# Tuning a minibinder against a Ktedonobacter regulator

The starting design is a 91-residue minibinder that rests its third and fourth helices, and the loop between them, against a winged-helix two-component transcriptional regulator from Ktedonobacter. Every structure and binding effect described here is computed, not measured.

Target sequence: MNAEDTRETVPLHPPHILLLGTRDEARMLRPRLRGGQFKVTHLVHLGSSASAMTVRLMQHDVWLACCTCSREVQQIRQMTPRTPLVICSRQEEEAHIVSMLDAGADDYVFFSCGKQELHARLHGHARRYRASLASSCDASRLAGPCTVLESEDQQIRLLCKERCVVVRGQVLRLTPIECTLLFTLMREGGKVLAHQALLHAVWGQGYHEEVDYIRVYLHTLRLKLEDNPRHPTYLETITGVGYRFRQPCTTLQSPDPTAKAGGLYLSSRLPMDQGRIR

Starting binder: MTLEEMKAELRAEIDRIVDSGDSAERRAERYMEAVRRFIDKYYGSNISPQEVIDAIFEALGEYFFGEGWDEEDDDALNDIVEFLDEFLKEN

The two are predicted to dock like this:
């Protein structure tokens, strides 16, 4: 028996989706979620009575929210910085989609989206989120390695588990999508990755027309990584082809706490995740 | 009675309703009655409305936001949220 068979037989409970929307919106969406092996809780709104403590008790794998404006998205993201947030809306204008992604949404789907496409997107987000939780649980027990990618010039260091990037000594937090995008580019440092390869790697199979997703997150990453975002030296656009992290990167797969300089740098430079990154 | 004991009592009441075999409509009535009794018994001059609401959500949350949740109870959850919003507004 190989490890894949064992992991496939681990009891996988259905992803739990929080459907956030009016009763009419839920009535329209619930039938389209059936057959996808989801558990769905419907909530009309978070309510003025909900607090940050209350939201921490919400253990859903994905929030599917019928937001109408970016302010609502910002409020949700502030309350749940880690949970995948998928916006469902009738608005198809690019400017509206971009504003929701800028506000912190991880994906945007139309009400008219096909049932199988909707299921695939939600499962992809849930799978990625659950994998992230398993790593955090394992990390709390590990004295061992975490994935670190470092640029050739040693100025950019991605701490994958912590979802942080160290840029010229400054620790900056990344959203899950930002982290995945930067990881994908740095892992293939020096190589041009086509638009479709990036969409597939970061959002999953079946993403075709979401060309603005990469552009939005690349812009955000440039603001975090580049000395001058208008003249990027790390995150290149190759017009008509795709994108590249300009330098090769080194994978520090097993930073050993007993390693001389490397171990000391990790123990002395680990981000103070919740309270120090501003 | 401590806040933890009060929450445990509410949670035990919710568990009995969940396991009752009642219709979803009857369960919804019982959930709301339990929430109202909790407020009547424990809300007072030394506990803010938000503290009472937080305790209610903490006691309910293992069911309504957990893996054992029954989707037929969504309407009950939304009615409770609406009620608690009004309670906060008025107090």
């Amino acid at each position: 028996m190989n490890a894949e068979d064992t992991r496939e037989t681990v009891p996988l409970h259905p992803p739990h989706i929080l459907l956030l929307g009016t009763r009419d919106e839920a009535r329209m969406l619930r039938p389209r979620l059936r057959g996808g092996q989801f558990k769905v809780t419907h909530l009309v709104h978070l309510g003025s009575s909900a607090s940050a403590m209350t939201v921490r008790l919400m253990q859903h794998d994905v929030w599917l929210a019928c937001c109408t404006c970016s302010r609502e998205v910002q409020q949700i993201r502030q309350m749940t910085p880690r949970t995948p947030l998928v916006i469902c809306s009738r608005q198809e204008e690019e400017a509206h989609i971009v504003s929701m992604l800028d506000a912190g949404a991880d994906d945007y789907v139309f009400f008219s989206c096909g049932k199988q496409e909707l299921h695939a997107r939600l499962h992809g987000h849930a799978r990625r989120y659950r994998a992230s939780l398993a790593s955090s649980c394992d990390a709390s027990r590990l004295a061992g390695p975490c994935t670190v990618l470092e640029s050739e010039d040693q100025q950019i260091r991605l701490l994958c588990k912590e979802r942080c990037v160290v840029v010229r000594g400054q620790v900056l937090r990344l959203t899950p999508i930002e982290c995945t995008l930067l990881f994908t580019l740095m892992r293939e440092g020096g190589k041009v990755l086509a638009h479709q390869a990036l969409l597939h790697a970061v959002w999953g199979q079946g993403y075709h027309e979401e060309v603005d997703y990469i552009r939005v997150y690349l812009h955000t990453l440039r603001l975090k990584l580049e000395d001058n975002p208008r003249h990027p030296t790390y995150l290149e656009t190759i017009t008509g082809v795709g994108y590249r992290f300009r330098q090769p990167c080194t994978t520090l797969q097993s930073p050993d706490p007993t390693a001389k300089a490397g171990g000391l740098y990790l123990s002395s430079r680990l981000p103070m995740d919740q309270g120090r990154i501003r | 009675m401590t806040l933890e004991e009060m929450k445990a009592e509410l949670r035990a009441e919710i568990d009995r309703i969940v396991d009752s075999g009642d219709s979803a409509e009857r369960r919804a009535e019982r959930y709301m009655e339990a929430v109202r009794r909790f407020i009547d018994k424990y809300y007072g001059s030394n506990i803010s409305p938000q503290e009472v609401i937080d305790a209610i959500f903490e006691a309910l949350g293992e069911y309504f936001f957990g893996e054992g949740w029954d989707e037929e109870d969504d309407d009950a959850l939304n009615d409770i949220v609406e009620f608690l919003d009004e309670f906060l507004k008025e107090n």

On helix 4, the binder's Glu71, Asp74, Asp75 and Asp79 form salt bridges with a patch made of target Arg23, Arg30 and Arg34. Binder Asn78 and Asp85 hydrogen-bond to the target's backbone, while helix 3 and the loop mainly supply packing. Below, residues belong to the binder unless marked as the target's, and the incumbent is the best design so far.

## Round 1

Does Gly68Lys + Asn78Leu damage binding?

Result: It does; predicted binding suffers badly. Asn78 hydrogen-bonds to the backbone of target His42 and Val44, which a leucine side chain cannot do. That may explain the loss, but the variant cannot be placed reliably, and replacing the flexible loop glycine could also contribute.

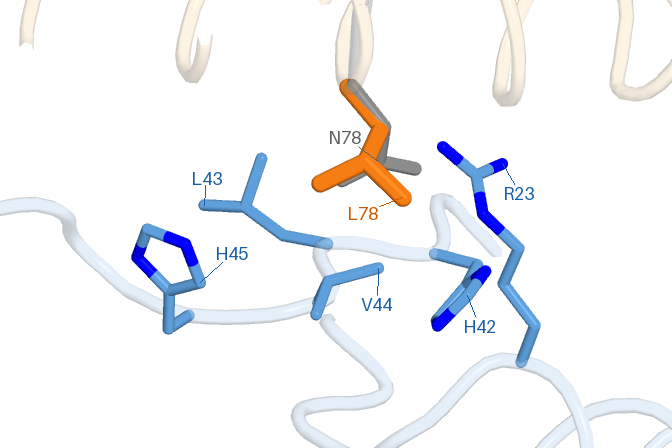
Asn78Leu overlaid on the earlier pose near target His42 and Val44, with the old side chain gray, the new orange and target residues blue. The close-ups each come from a single predicted structure, whose polar contacts are dashed; the text follows the consensus of the predictions, so the two can differ.

## Round 2

Would swapping the incumbent for Glu67Tyr + Asp85Leu improve our binder?

Result: No, it is a predicted setback. Tyr67 gains packing and hydrogen-bonds to target Pro14 and Arg130, but Leu85 gives up the aspartate's bonds to target Ser48 and Ser49. That loss seems to outweigh the gain.

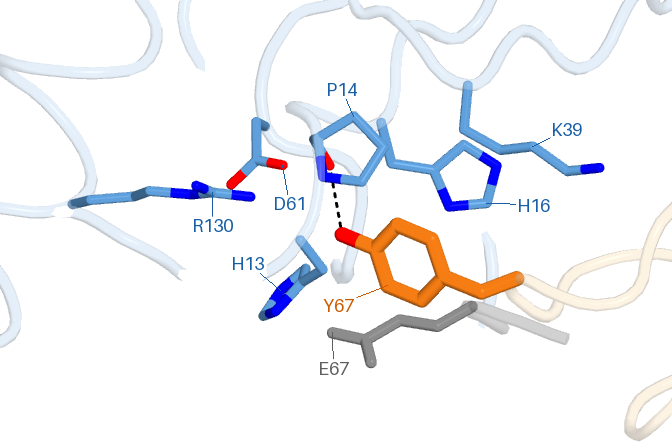
Glu67Tyr among target His13, Pro14, His16, Lys39 and Arg130.

## Round 3

Would you expect Glu62Asp + Phe64Ile to destabilise the complex?

Result: No, the complex is predicted to be stabilised. Glu62 has no steady partner, whereas the shorter Asp62 forms a salt bridge with target Arg56. Position 64 only grazes target Thr41 before and after. Neither replacement is tested alone, and both enter the new incumbent.

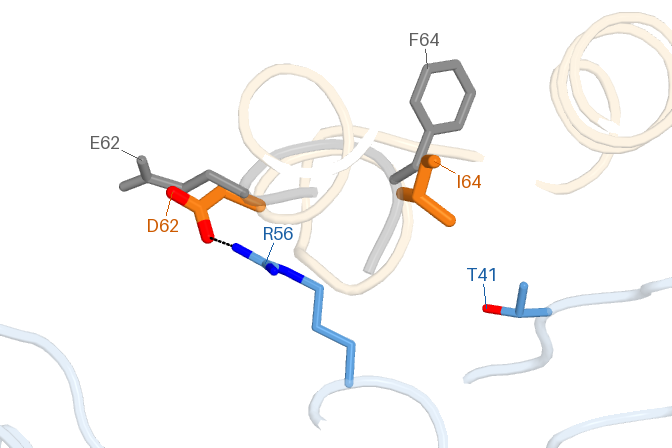
Glu62Asp + Phe64Ile near target Thr41 and Arg56, with the old binder overlaid on the new pose.

## Round 4

Is Glu71Arg + Asp79Leu worse at binding than the incumbent?

Result: Yes, it is predicted to be far worse. Arg71 puts a positive charge beside target Arg30 and Arg34, the glutamate's former partners, and Leu79 loses the salt bridge to target Arg23. Both changes plausibly weaken attraction to this basic patch.

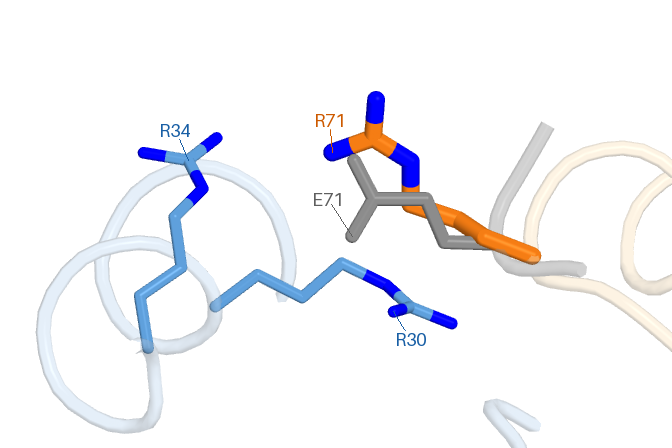
Glu71Arg beside target Arg30 and Arg34.

## Round 5

If Gly61Tyr + Asp62Trp were made, would the binder lose grip?

Result: No, its modelled grip stays about the same. Tyr61 lies against target Arg56 as the salt bridge from position 62 disappears and the binder shifts. New packing may offset the lost charge pair. The incumbent stays.

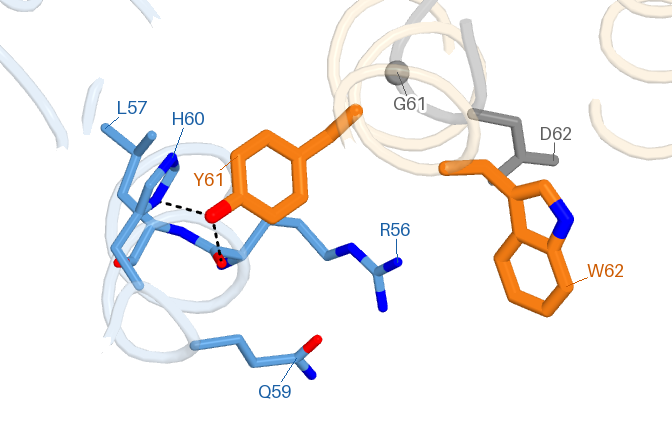
Gly61Tyr + Asp62Trp near target Arg56, Leu57, Gln59 and His60.

## Round 6

After Asn78Tyr + Asp85Asn, does the binder attach better?

Result: No, it is predicted to attach far less well. Both original side chains hydrogen-bond to the target's backbone, and bulky tyrosine probably cannot reproduce asparagine's fit. With no trustworthy pose for the variant, the cause remains uncertain.

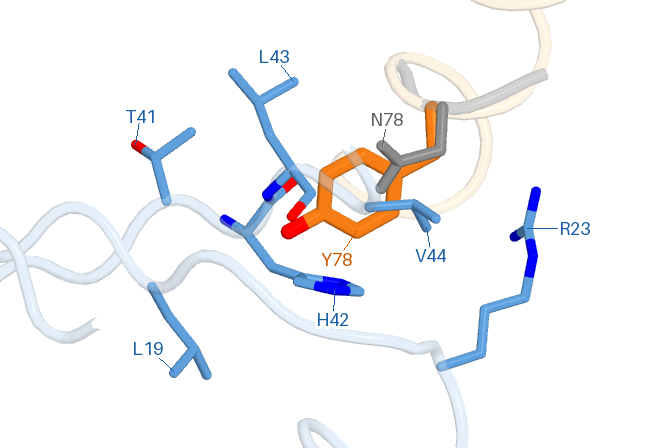
Asn78Tyr overlaid on the earlier pose near target His42, Leu43 and Val44.

## Round 7

Does Ile64Tyr + Asp85Asn harm binding?

Result: It does; computed binding suffers greatly. Tyr64 gains a backbone hydrogen bond to target Lys39, but Asn85 loses the bonds to target His45, Ser48 and Ser49. Phe57 and Phe65 also shed packing, so the damage may be spread across the interface.

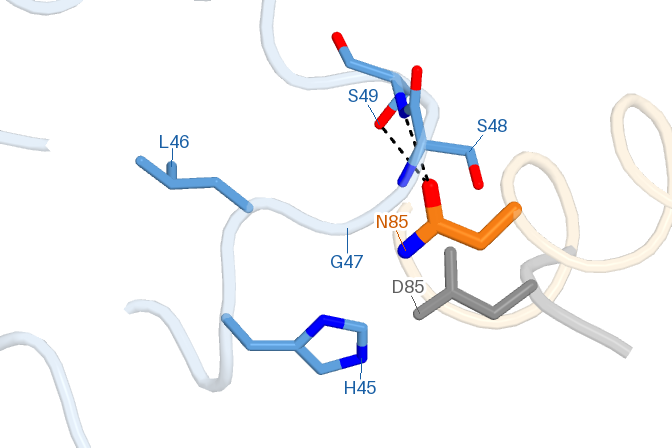
Asp85Asn beside target His45, Gly47, Ser48 and Ser49.

## Round 8

Would trading the incumbent for Phe65Tyr + Asp79Tyr be an improvement?

Result: No, the prediction is a step back. Tyr65 hydrogen-bonds to the backbone of target Gln59, but the binder shifts and two salt bridges go: position 79 to target Arg23, and Asp62 to target Arg56. The new bond apparently cannot compensate.

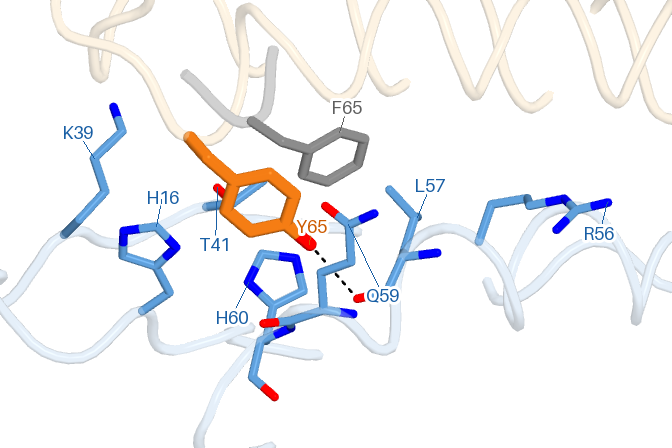
Phe65Tyr near target His16, Arg56, Gln59 and His60.

## Round 9

Should we expect Phe57Ser + Val81Leu to destabilise the complex?

Result: No, the modelled complex is greatly stabilised. Phe57 rests on target Ala52 and Met53; the small Ser57 instead hydrogen-bonds to the backbone of target Ser49. Where Val81 only brushes the surface, the longer Leu81 packs against target Ser49 and Ala50 and adds a backbone hydrogen bond.

Redistributing bulk may seat the helices better, since Asp54 and Glu58 now reach target Ala52, although Phe65 loses some packing. Both replacements are carried into the new incumbent.

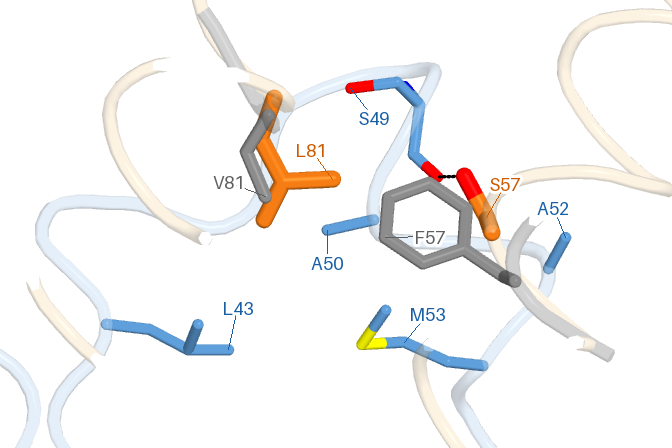
Phe57Ser + Val81Leu around target Ser49, Ala50, Ala52 and Met53.

## Round 10

Does Gln50Arg + Phe65Ile bind worse than the incumbent?

Result: Yes, far worse in the prediction. Phe65 nestles among target His16, Arg56, Gln59 and His60, whereas Ile65 meets target His16 and Met58. The binder moves, Ser57 loses its bond to target Ser49, and Arg50 makes little contact. Losing the flat ring may unseat helix 3.

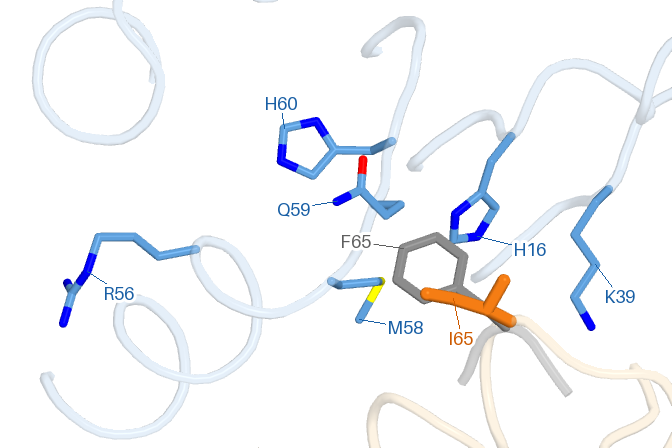
Phe65Ile near target His16, Arg56, Met58 and His60.

## Round 11

Would a binder carrying Arg36Lys + Phe65Ile lose grip?

Result: Yes, its predicted grip loosens. Position 36 has no lasting target contact either way, while Ile65 retains only target His16. The binder again shifts and loses the bond from Ser57 to target Ser49, which points toward the shared Phe65Ile.

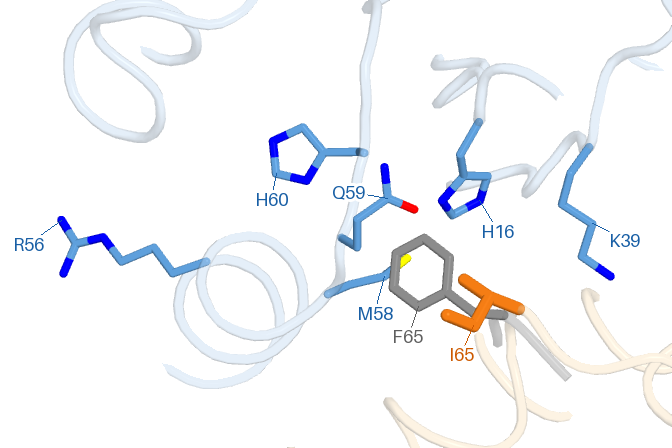
Phe65Ile beside target His16, Gln59 and His60.

## Round 12

Does the binder attach better after Phe65Tyr + Gly66Ala?

Result: No, it is expected to attach about as before. Despite a shift, Tyr65 preserves the ring's packing partners, and Ala66 keeps the backbone bond to target Lys39. Tyrosine's added hydrogen bonds to target Arg56 and His60 bring no evident net gain, and the incumbent stays.

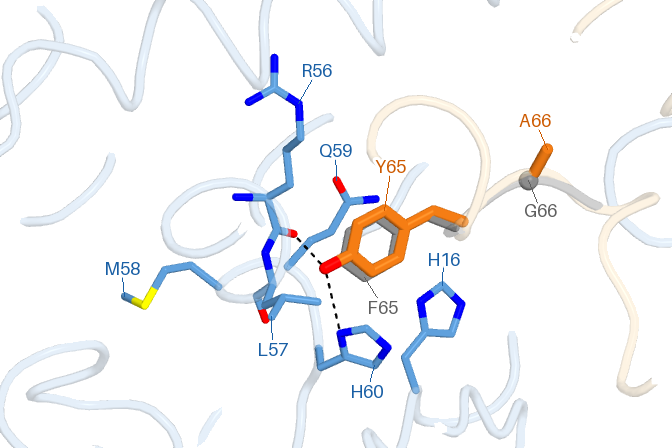
Phe65Tyr + Gly66Ala near target His16, Arg56 and His60, with the old binder overlaid on the new pose.

## Round 13

Does Glu58Ile + Trp69Ser impair binding?

Result: It does; predicted binding falls sharply. In the incumbent, Glu58 touches target Ala52 and Trp69 makes a backbone hydrogen bond to target Lys39. The large tryptophan might support the loop, but the variant has no dependable pose to reveal the cause.

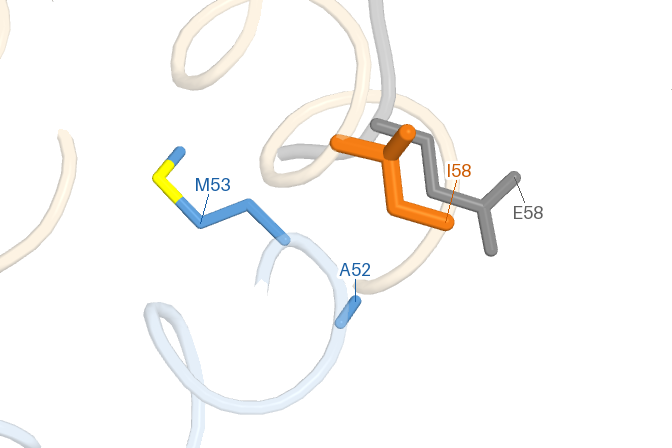
Glu58Ile overlaid on the earlier pose beside target Ala52 and Met53.

## Round 14

Would adopting Glu58Ile + Phe65Ile improve on the incumbent?

Result: No, it is a large predicted setback. Ile58 meets target Leu57 instead of Ala52, and Ile65 trades the ring's partners for target Met58. The shifted binder reaches target Asp212 and Arg215 but loses helix 3 contacts at target Ser49, again suggesting that the ring helps position it.

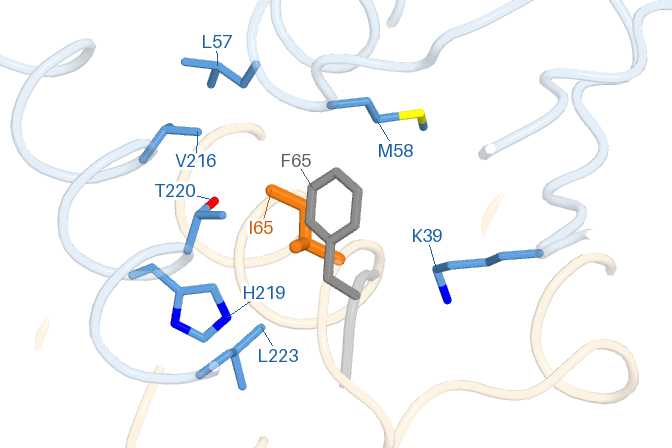
Phe65Ile with target Leu57, Met58 and His219, and the old binder overlaid on the new pose.

## Round 15

Would Asp62Ala + Asp85Asn make the complex less stable?

Result: No, computed stability stays about the same. Ala62 loses the salt bridge to target Arg56, suggesting it is dispensable here. Unlike in round 7, Asn85 keeps hydrogen bonds to target Ser49, perhaps because Ser57 and Leu81 now brace that region. Neither replacement is kept.

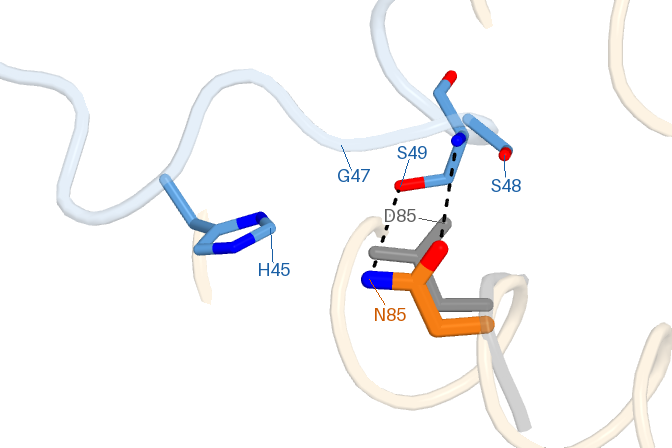
Asp85Asn near target Gly47, Ser48 and Ser49.

## Round 16

Is Ile53Glu + Asp75Gly a poorer binder than the incumbent?

Result: Yes, it is predicted to be poorer. Glu53 still lies against target Ser49, but Gly75 loses the salt bridge to target Arg23. That loss, glycine's tendency to loosen helices, or the new charge at position 53 could be responsible.

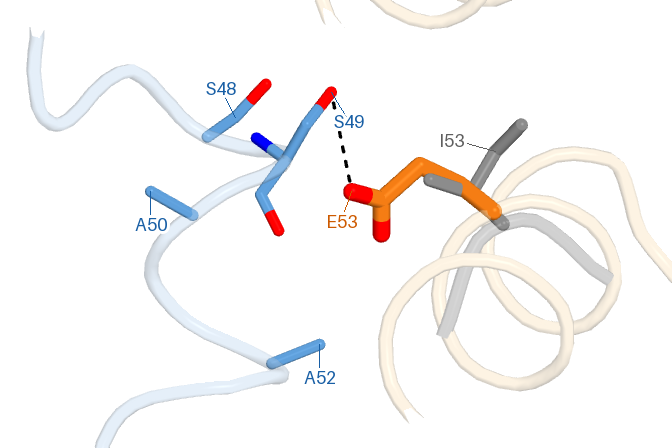
Ile53Glu beside target Ser48, Ser49, Ala50 and Ala52.

## Round 17

If Phe65Tyr + Glu82Tyr were made, would the grip slacken?

Result: Yes, the modelled grip loosens. Tyr65 makes the same contacts as in round 12, while position 82 loses its faint touch on target Arg23 and Glu58 leaves target Ala52. Removing an acid near the arginines may matter, though the contacts do not settle it.

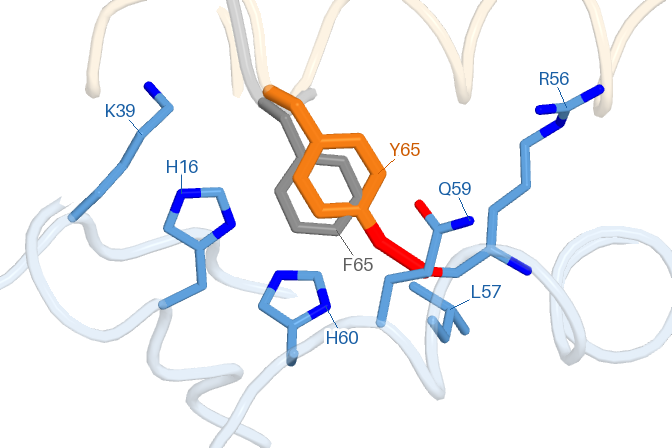
Phe65Tyr among target His16, Arg56, Gln59 and His60.

## The final design

The best design is the round 9 incumbent, carrying Phe57Ser + Glu62Asp + Phe64Ile + Val81Leu. It is predicted to bind far better than the start, with a confidently modelled interface.

Final binder: MTLEEMKAELRAEIDRIVDSGDSAERRAERYMEAVRRFIDKYYGSNISPQEVIDAISEALGDYIFGEGWDEEDDDALNDILEFLDEFLKEN

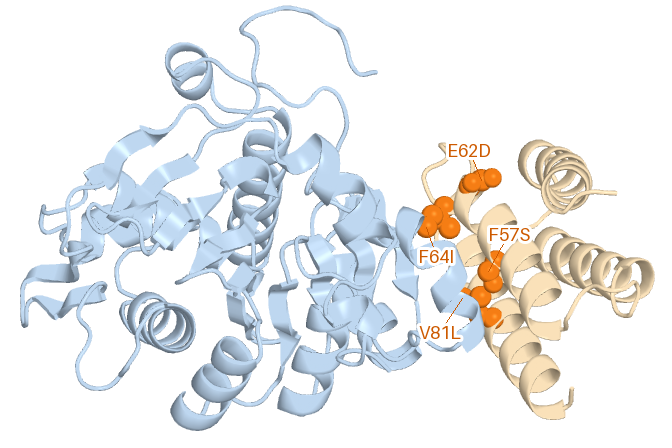
The final complex, with the target pale blue, the binder pale orange and side chains that differ from the start as orange spheres.

## What this target wants

The predictions favor acids at binder positions 71, 74, 75 and 79, facing target Arg23, Arg30 and Arg34. They also favor keeping Asn78, whose amide bonds to the backbone of target His42 and Val44.

Around target Ser49, they favor small, polar Ser57 together with hydrophobic Leu81, plus a hydrogen-bonding side chain at 85, where aspartate is the safer choice. Position 65 appears to need an aromatic ring against target His16, Arg56, Gln59 and His60; phenylalanine serves, and tyrosine is tolerated in one pairing. Position 62 is more forgiving.

The predictions argue against removing or reversing helix 4's charges near the arginines, putting leucine or tyrosine at 78, and putting isoleucine at 58 or 65. Because every replacement comes paired with another, these preferences remain inferences.